Replacements in an antibody Fv against a universal stress protein

The target is a universal stress protein from Pseudomonadota: MYGNILIANDGSDGAAKALAVALKLAHRLKAKLAMISVEEMPRMPATIDEVVEDRLDEDQRYQKVIAQAQFQAKAAQVKLETHVVAGHAVPCIIDFIERGGFDLLVIGYMGHSALYNRLIGSTTDRLVELAPCHVLVVK

The starting Fv, numbered sequentially along each chain, is: VH: QVQLVQSGAEVKKPGASVKVSCKAFGYTFTNYEIHWVRQAPGQGLEWVGWINPQDGDTNYAQKFQGRVTMTRDTSISTAYMELSRLRSDDTAVYYCARNNFRVPALDIWGQGTMVTVSS VL: DIQMTQSPSSVSASVGDRVTIACRASESVLLSLNWYQQRPGKAPQLLIYAADTLASGVPSRFSGSGSGTDFTLTINSLQPEDFATYYCQQSNDDAFTFGGGTKLEIK

None of these antibodies has been made or assayed; all structures and binding effects are computed.

Step 1. Heavy-chain F101K, in CDR-H3, is predicted to improve binding greatly. The phenylalanine rests against helical target residues Y62, Q63 and I66, whereas the lysine only grazes target I66, Q70 and T82. Light-chain N92 gains a hydrogen bond to target K32, but the contacts hardly explain so large a gain. The variant becomes the parent sequence.

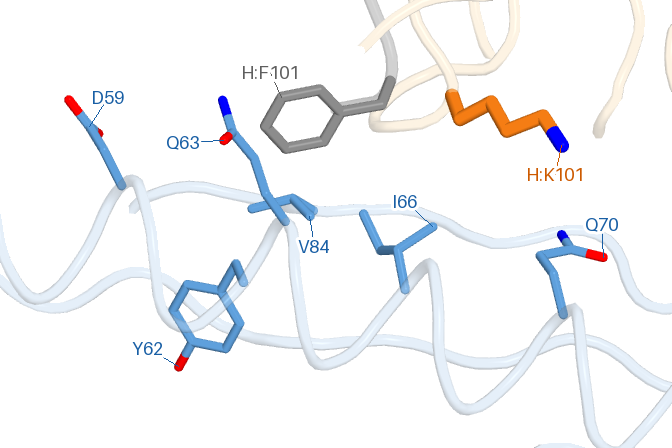
Heavy-chain F101K, with the old side chain gray, the new one orange, and target residues including Y62, Q63 and I66 blue. Here and below, any dashes link polar atoms that lie close in one sampled model; the text goes by what most predictions agree on, which may be fewer bonds.

Step 2. With heavy-chain R102M and light-chain L30Y and L31D, the modelled interaction gets much weaker, and the parent sequence stays. No reliable pose emerges. In the parent, heavy-chain R102 forms a salt bridge with target E39, and the two CDR-L1 leucines cover a surface including target F96 and F102. A bulky ring and a charge may suit that surface poorly, although no replacement is isolated.

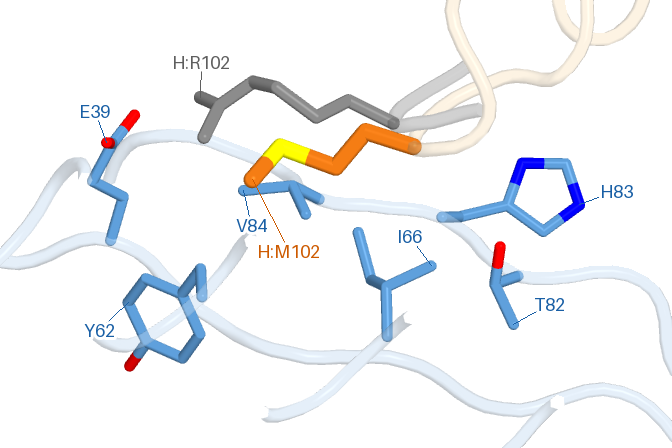
Heavy-chain R102M, overlaid on the parent pose near target E39, Y62 and V84.

Step 3. Heavy-chain P104D with light-chain S28I and D52L is predicted to be severely damaging and is dropped. In the parent, heavy-chain P104 skims target T82 and H83, light-chain S28 has a backbone hydrogen bond with target K32, and light-chain D52 pairs with target R99. Losing proline might loosen CDR-H3, but the variant cannot be placed with confidence, so the cause remains open.

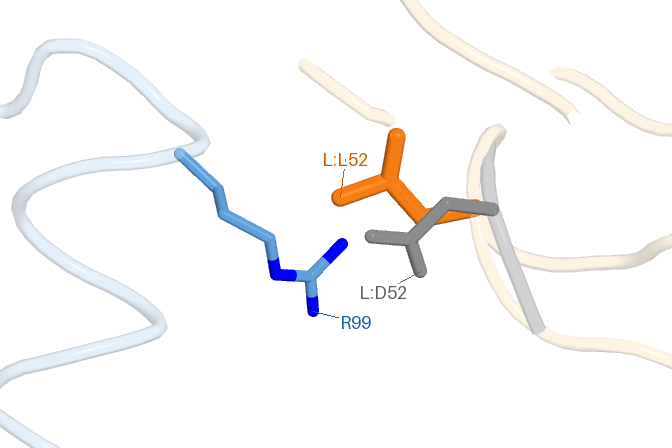
Light-chain D52L, overlaid on the parent pose beside target R99.

Step 4. Heavy-chain V103I with light-chain D52A and N92F is predicted to be advantageous, and all three enter the parent sequence. The isoleucine keeps the backbone hydrogen bond to target H83, while the alanine gives up the salt bridge to target R99. In CDR-L3, the phenylalanine trades hydrogen bonds to target K32 and E81 for packing against K32, K79 and E81, plausibly along their aliphatic stems. Light-chain L30 also reaches target L33, and light-chain S32 adds a backbone hydrogen bond with target E81.

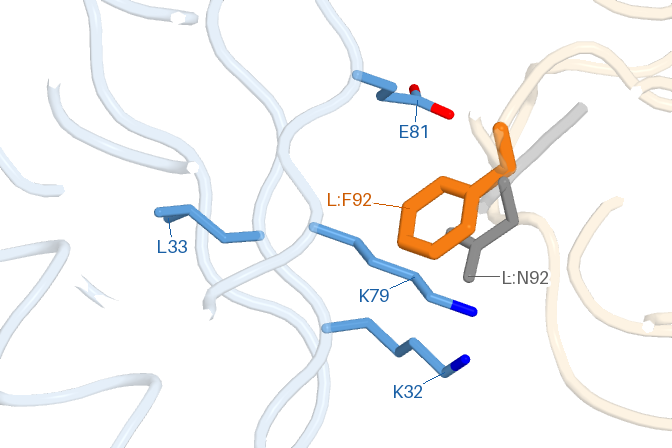
Light-chain N92F among target K32, L33, K79 and E81.

Step 5. Heavy-chain N31Q, R102S and D107H leave predicted binding about level and are not retained. The glutamine loses the asparagine's hydrogen bond to target Q63. In a shifted pose, the serine lacks the salt bridge to target E39, but hydrogen-bonds to target D57 and Q63 and keeps the backbone pairing with V84. The histidine bonds to target D54. These gains and losses may cancel.

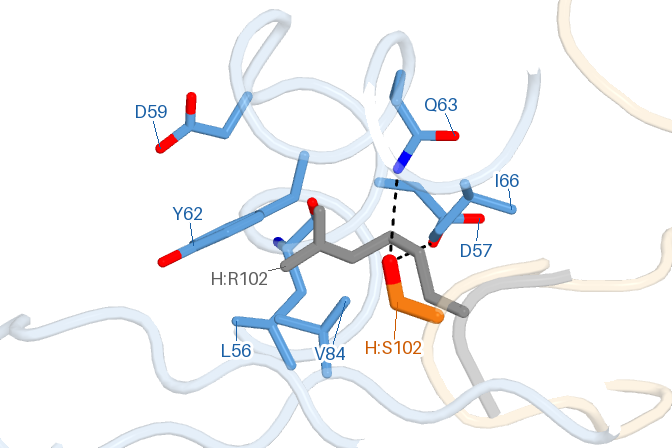
Heavy-chain R102S with target L56, D57, Q63 and V84.

Step 6. Combining heavy-chain N100Y with light-chain S28R and L54W is predicted to impair binding sharply, leaving the parent sequence unchanged. Of the original residues, only light-chain S28 steadily touches the target, at K32. Arginine could be repelled by that lysine, but without a dependable pose the two new aromatic rings cannot be excluded as causes.

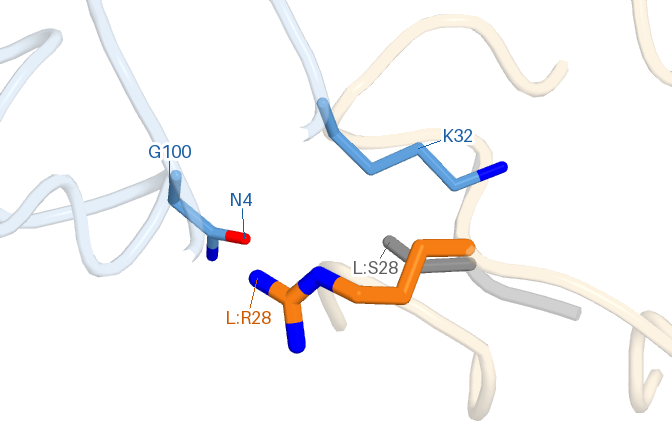
Light-chain S28R, overlaid on the parent pose near target N4, K32 and G100.

Step 7. Light-chain L31I weakens the modelled interaction, so leucine stays. Leucine lies against helical target residues F96, R99 and G100; isoleucine keeps only F96 of these and adds target H83. Light-chain S67 also loses its hydrogen bond to the target R99 backbone. Side-chain shape appears to matter here, beyond hydrophobicity alone.

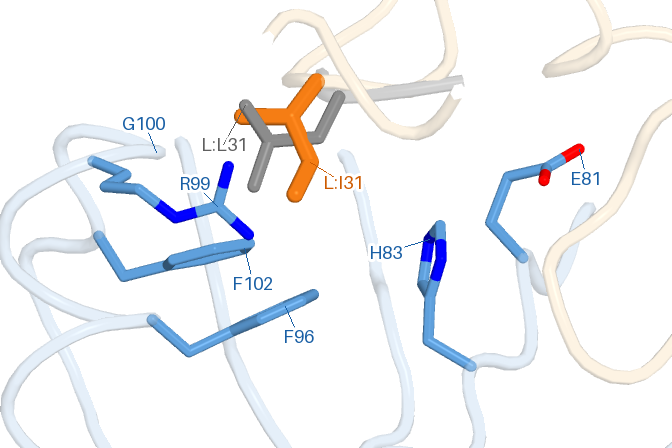
Light-chain L31I beside target H83, F96, R99 and G100.

Step 8. Light-chain A52Q, in CDR-L2, is predicted to be tolerated, with no clear gain, and is not adopted. Glutamine leans on target R99, which alanine scarcely reaches, while heavy-chain N31 loses its packing against target Q63. The extra contact with the arginine seems to offer little net benefit.

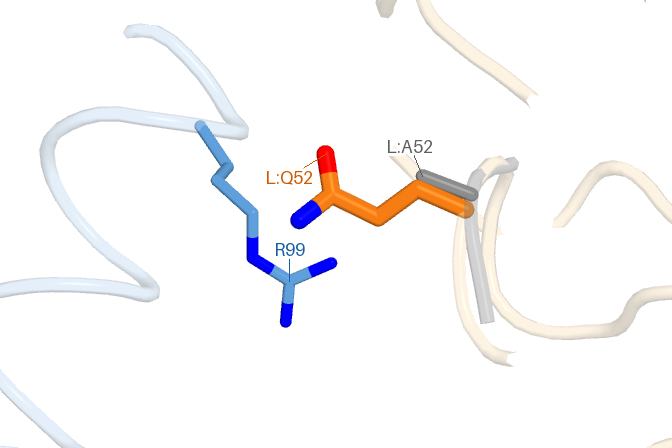
Light-chain A52Q next to target R99.

Step 9. Heavy-chain D57E and N100S with light-chain F92Y are predicted to impair binding and are set aside. The glutamate gains a salt bridge to target K74, the serine makes no lasting contact, and the tyrosine retains the phenylalanine's partners. However, packing is lost between light-chain L30 and target L33, and between light-chain D93 and target K79, which may outweigh the new ion pair.

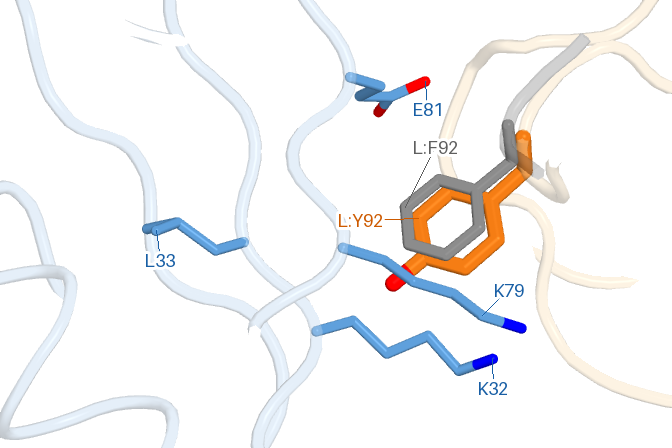
Light-chain F92Y among target K32, L33, K79 and E81.

Step 10. With heavy-chain G26S and R102K plus light-chain S28I, the modelled interaction gets far weaker, and the parent sequence stands. The pose is too uncertain to show whether lysine preserves the arginine's contacts with target E39 and V84. Light-chain S28I also occurs in step 3, suggesting that isoleucine fits poorly beside target K32, though it is never tried alone.

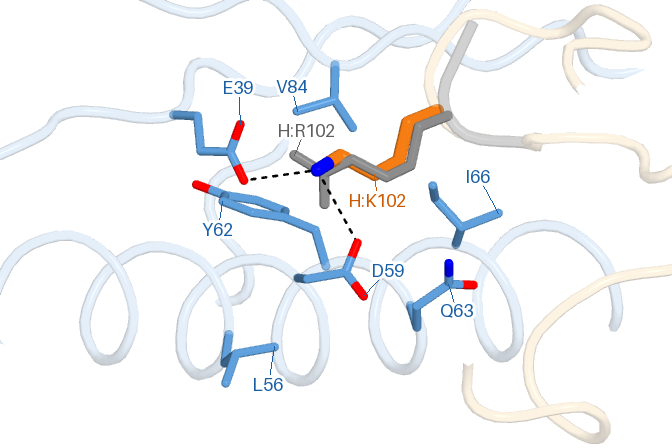
Heavy-chain R102K, overlaid on the parent pose near target E39, D59 and V84.

Step 11. Heavy-chain G26D, Y27G and N100M are predicted to be highly damaging and are discarded. None of these positions holds a steady target contact before or after. Yet heavy-chain I103 loses its backbone hydrogen bond to target H83, and light-chain L30 leaves target L33. The effect is probably indirect, perhaps through altered loop conformations.

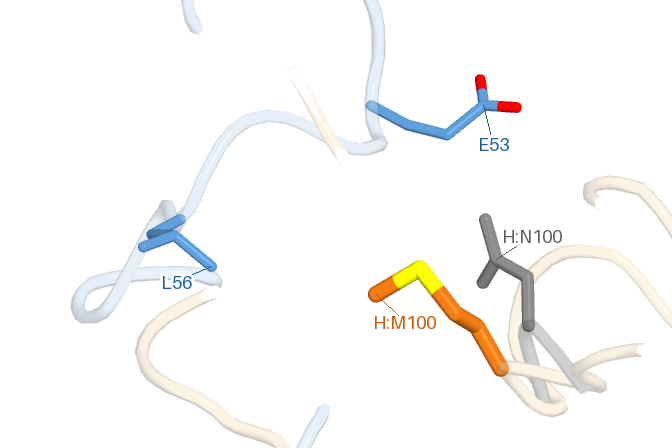
Heavy-chain N100M with target E53 and L56.

Step 12. Heavy-chain R102G is predicted to be tolerated, with binding about unchanged, and the parent sequence keeps arginine. Glycine forfeits the salt bridge to target E39 and the packing against V84, but preserves the backbone-to-backbone hydrogen bond with that strand residue. The arginine side chain therefore seems to contribute little overall.

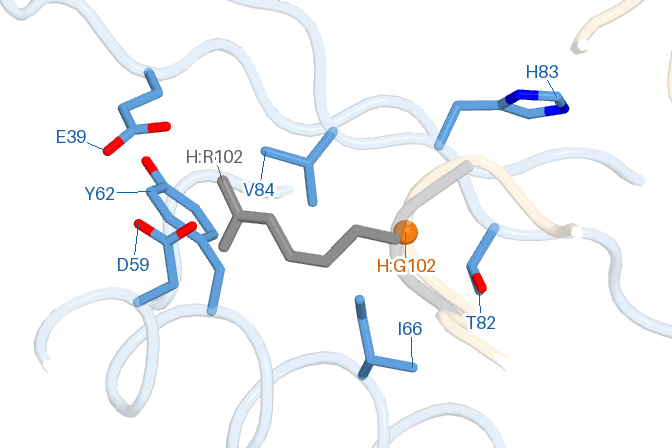
Heavy-chain R102G near target E39, H83 and V84.

Step 13. With heavy-chain R98K and R102M and light-chain V29F, the modelled interaction gets stronger, and all three join the parent sequence. Methionine loses the salt bridge but keeps the backbone bond to target V84 and settles against target Y62, Q63 and I66, a patch suited to a flexible nonpolar chain. The lysine has no steady contact, and the phenylalanine only brushes the target. As the pose shifts, light-chain L30 and L31 gain backbone hydrogen bonds with target E81, while light-chain E27 loses its salt bridge to target K32. Credit cannot be divided, but the result suggests that the light-chain replacements drive the loss in step 2.

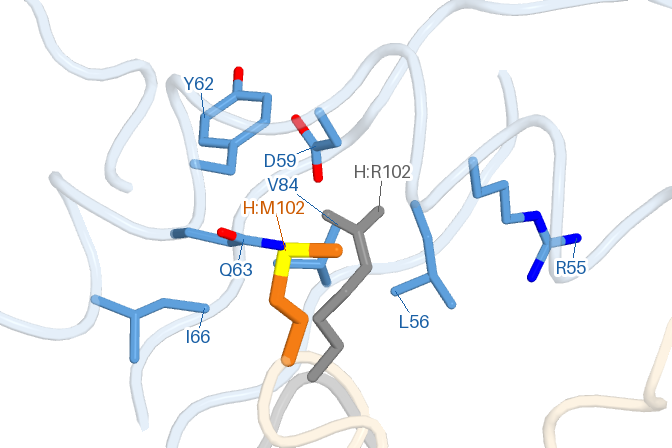
Heavy-chain R102M with target Y62, Q63, I66 and V84.

Step 14. Light-chain L30M is predicted to impair binding and is not kept. Both residues contact target N4, K32, L33, A34, E81 and F102 and make the same backbone hydrogen bond, so the contacts do not explain the difference. Methionine's greater flexibility may make it costlier to fix in place.

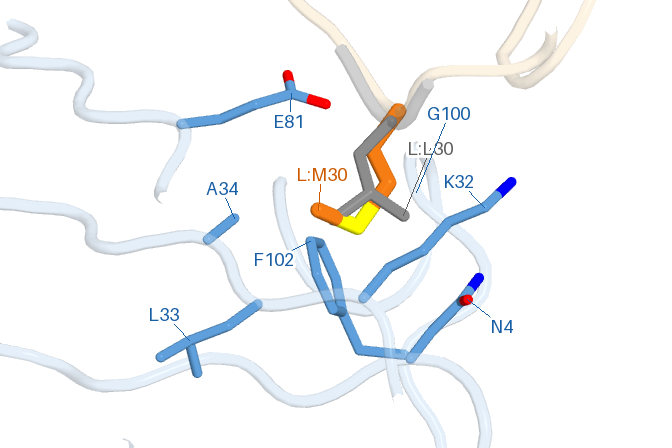
Light-chain L30M among target N4, K32, A34 and F102.

The best design overall, from step 13, carries heavy-chain R98K, F101K, R102M and V103I and light-chain V29F, D52A and N92F. Its interface is confidently modelled, and it is predicted to bind far better than the start: VH: QVQLVQSGAEVKKPGASVKVSCKAFGYTFTNYEIHWVRQAPGQGLEWVGWINPQDGDTNYAQKFQGRVTMTRDTSISTAYMELSRLRSDDTAVYYCAKNNKMIPALDIWGQGTMVTVSS VL: DIQMTQSPSSVSASVGDRVTIACRASESFLLSLNWYQQRPGKAPQLLIYAAATLASGVPSRFSGSGSGTDFTLTINSLQPEDFATYYCQQSFDDAFTFGGGTKLEIK

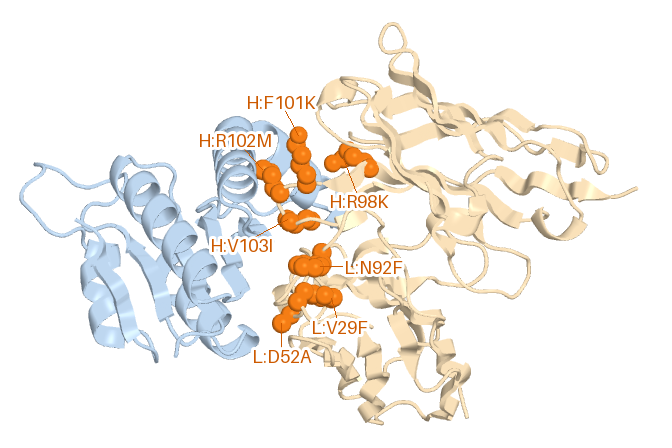
The final complex, with the target pale blue, the Fv pale orange, and side chains that differ from the start as orange spheres.

Against this target, the predictions favor backbone hydrogen bonds at strand residues E81, H83 and V84, surrounded by nonpolar packing. On the heavy chain, positions 102 and 103 supply the bonds to V84 and H83. Methionine and isoleucine occupy them in the best combination, although position 102 also tolerates small residues, and lysine is much preferred to phenylalanine at 101. On the light chain, the predictions favor leucines at 30 and 31 over the surface bearing target F96 and F102, serine retained at 28 and 32, and phenylalanine at 92 against target K79 and E81.

Salt bridges to target E39 and R99 appear dispensable. The predictions disfavor even the conservative replacements tried at the two leucines. Less certainly, because the evidence comes from combined replacements, they also disfavor larger residues at light-chain 28 and changes to heavy-chain G26, Y27, N100 and P104, which may shape the loops while making little contact.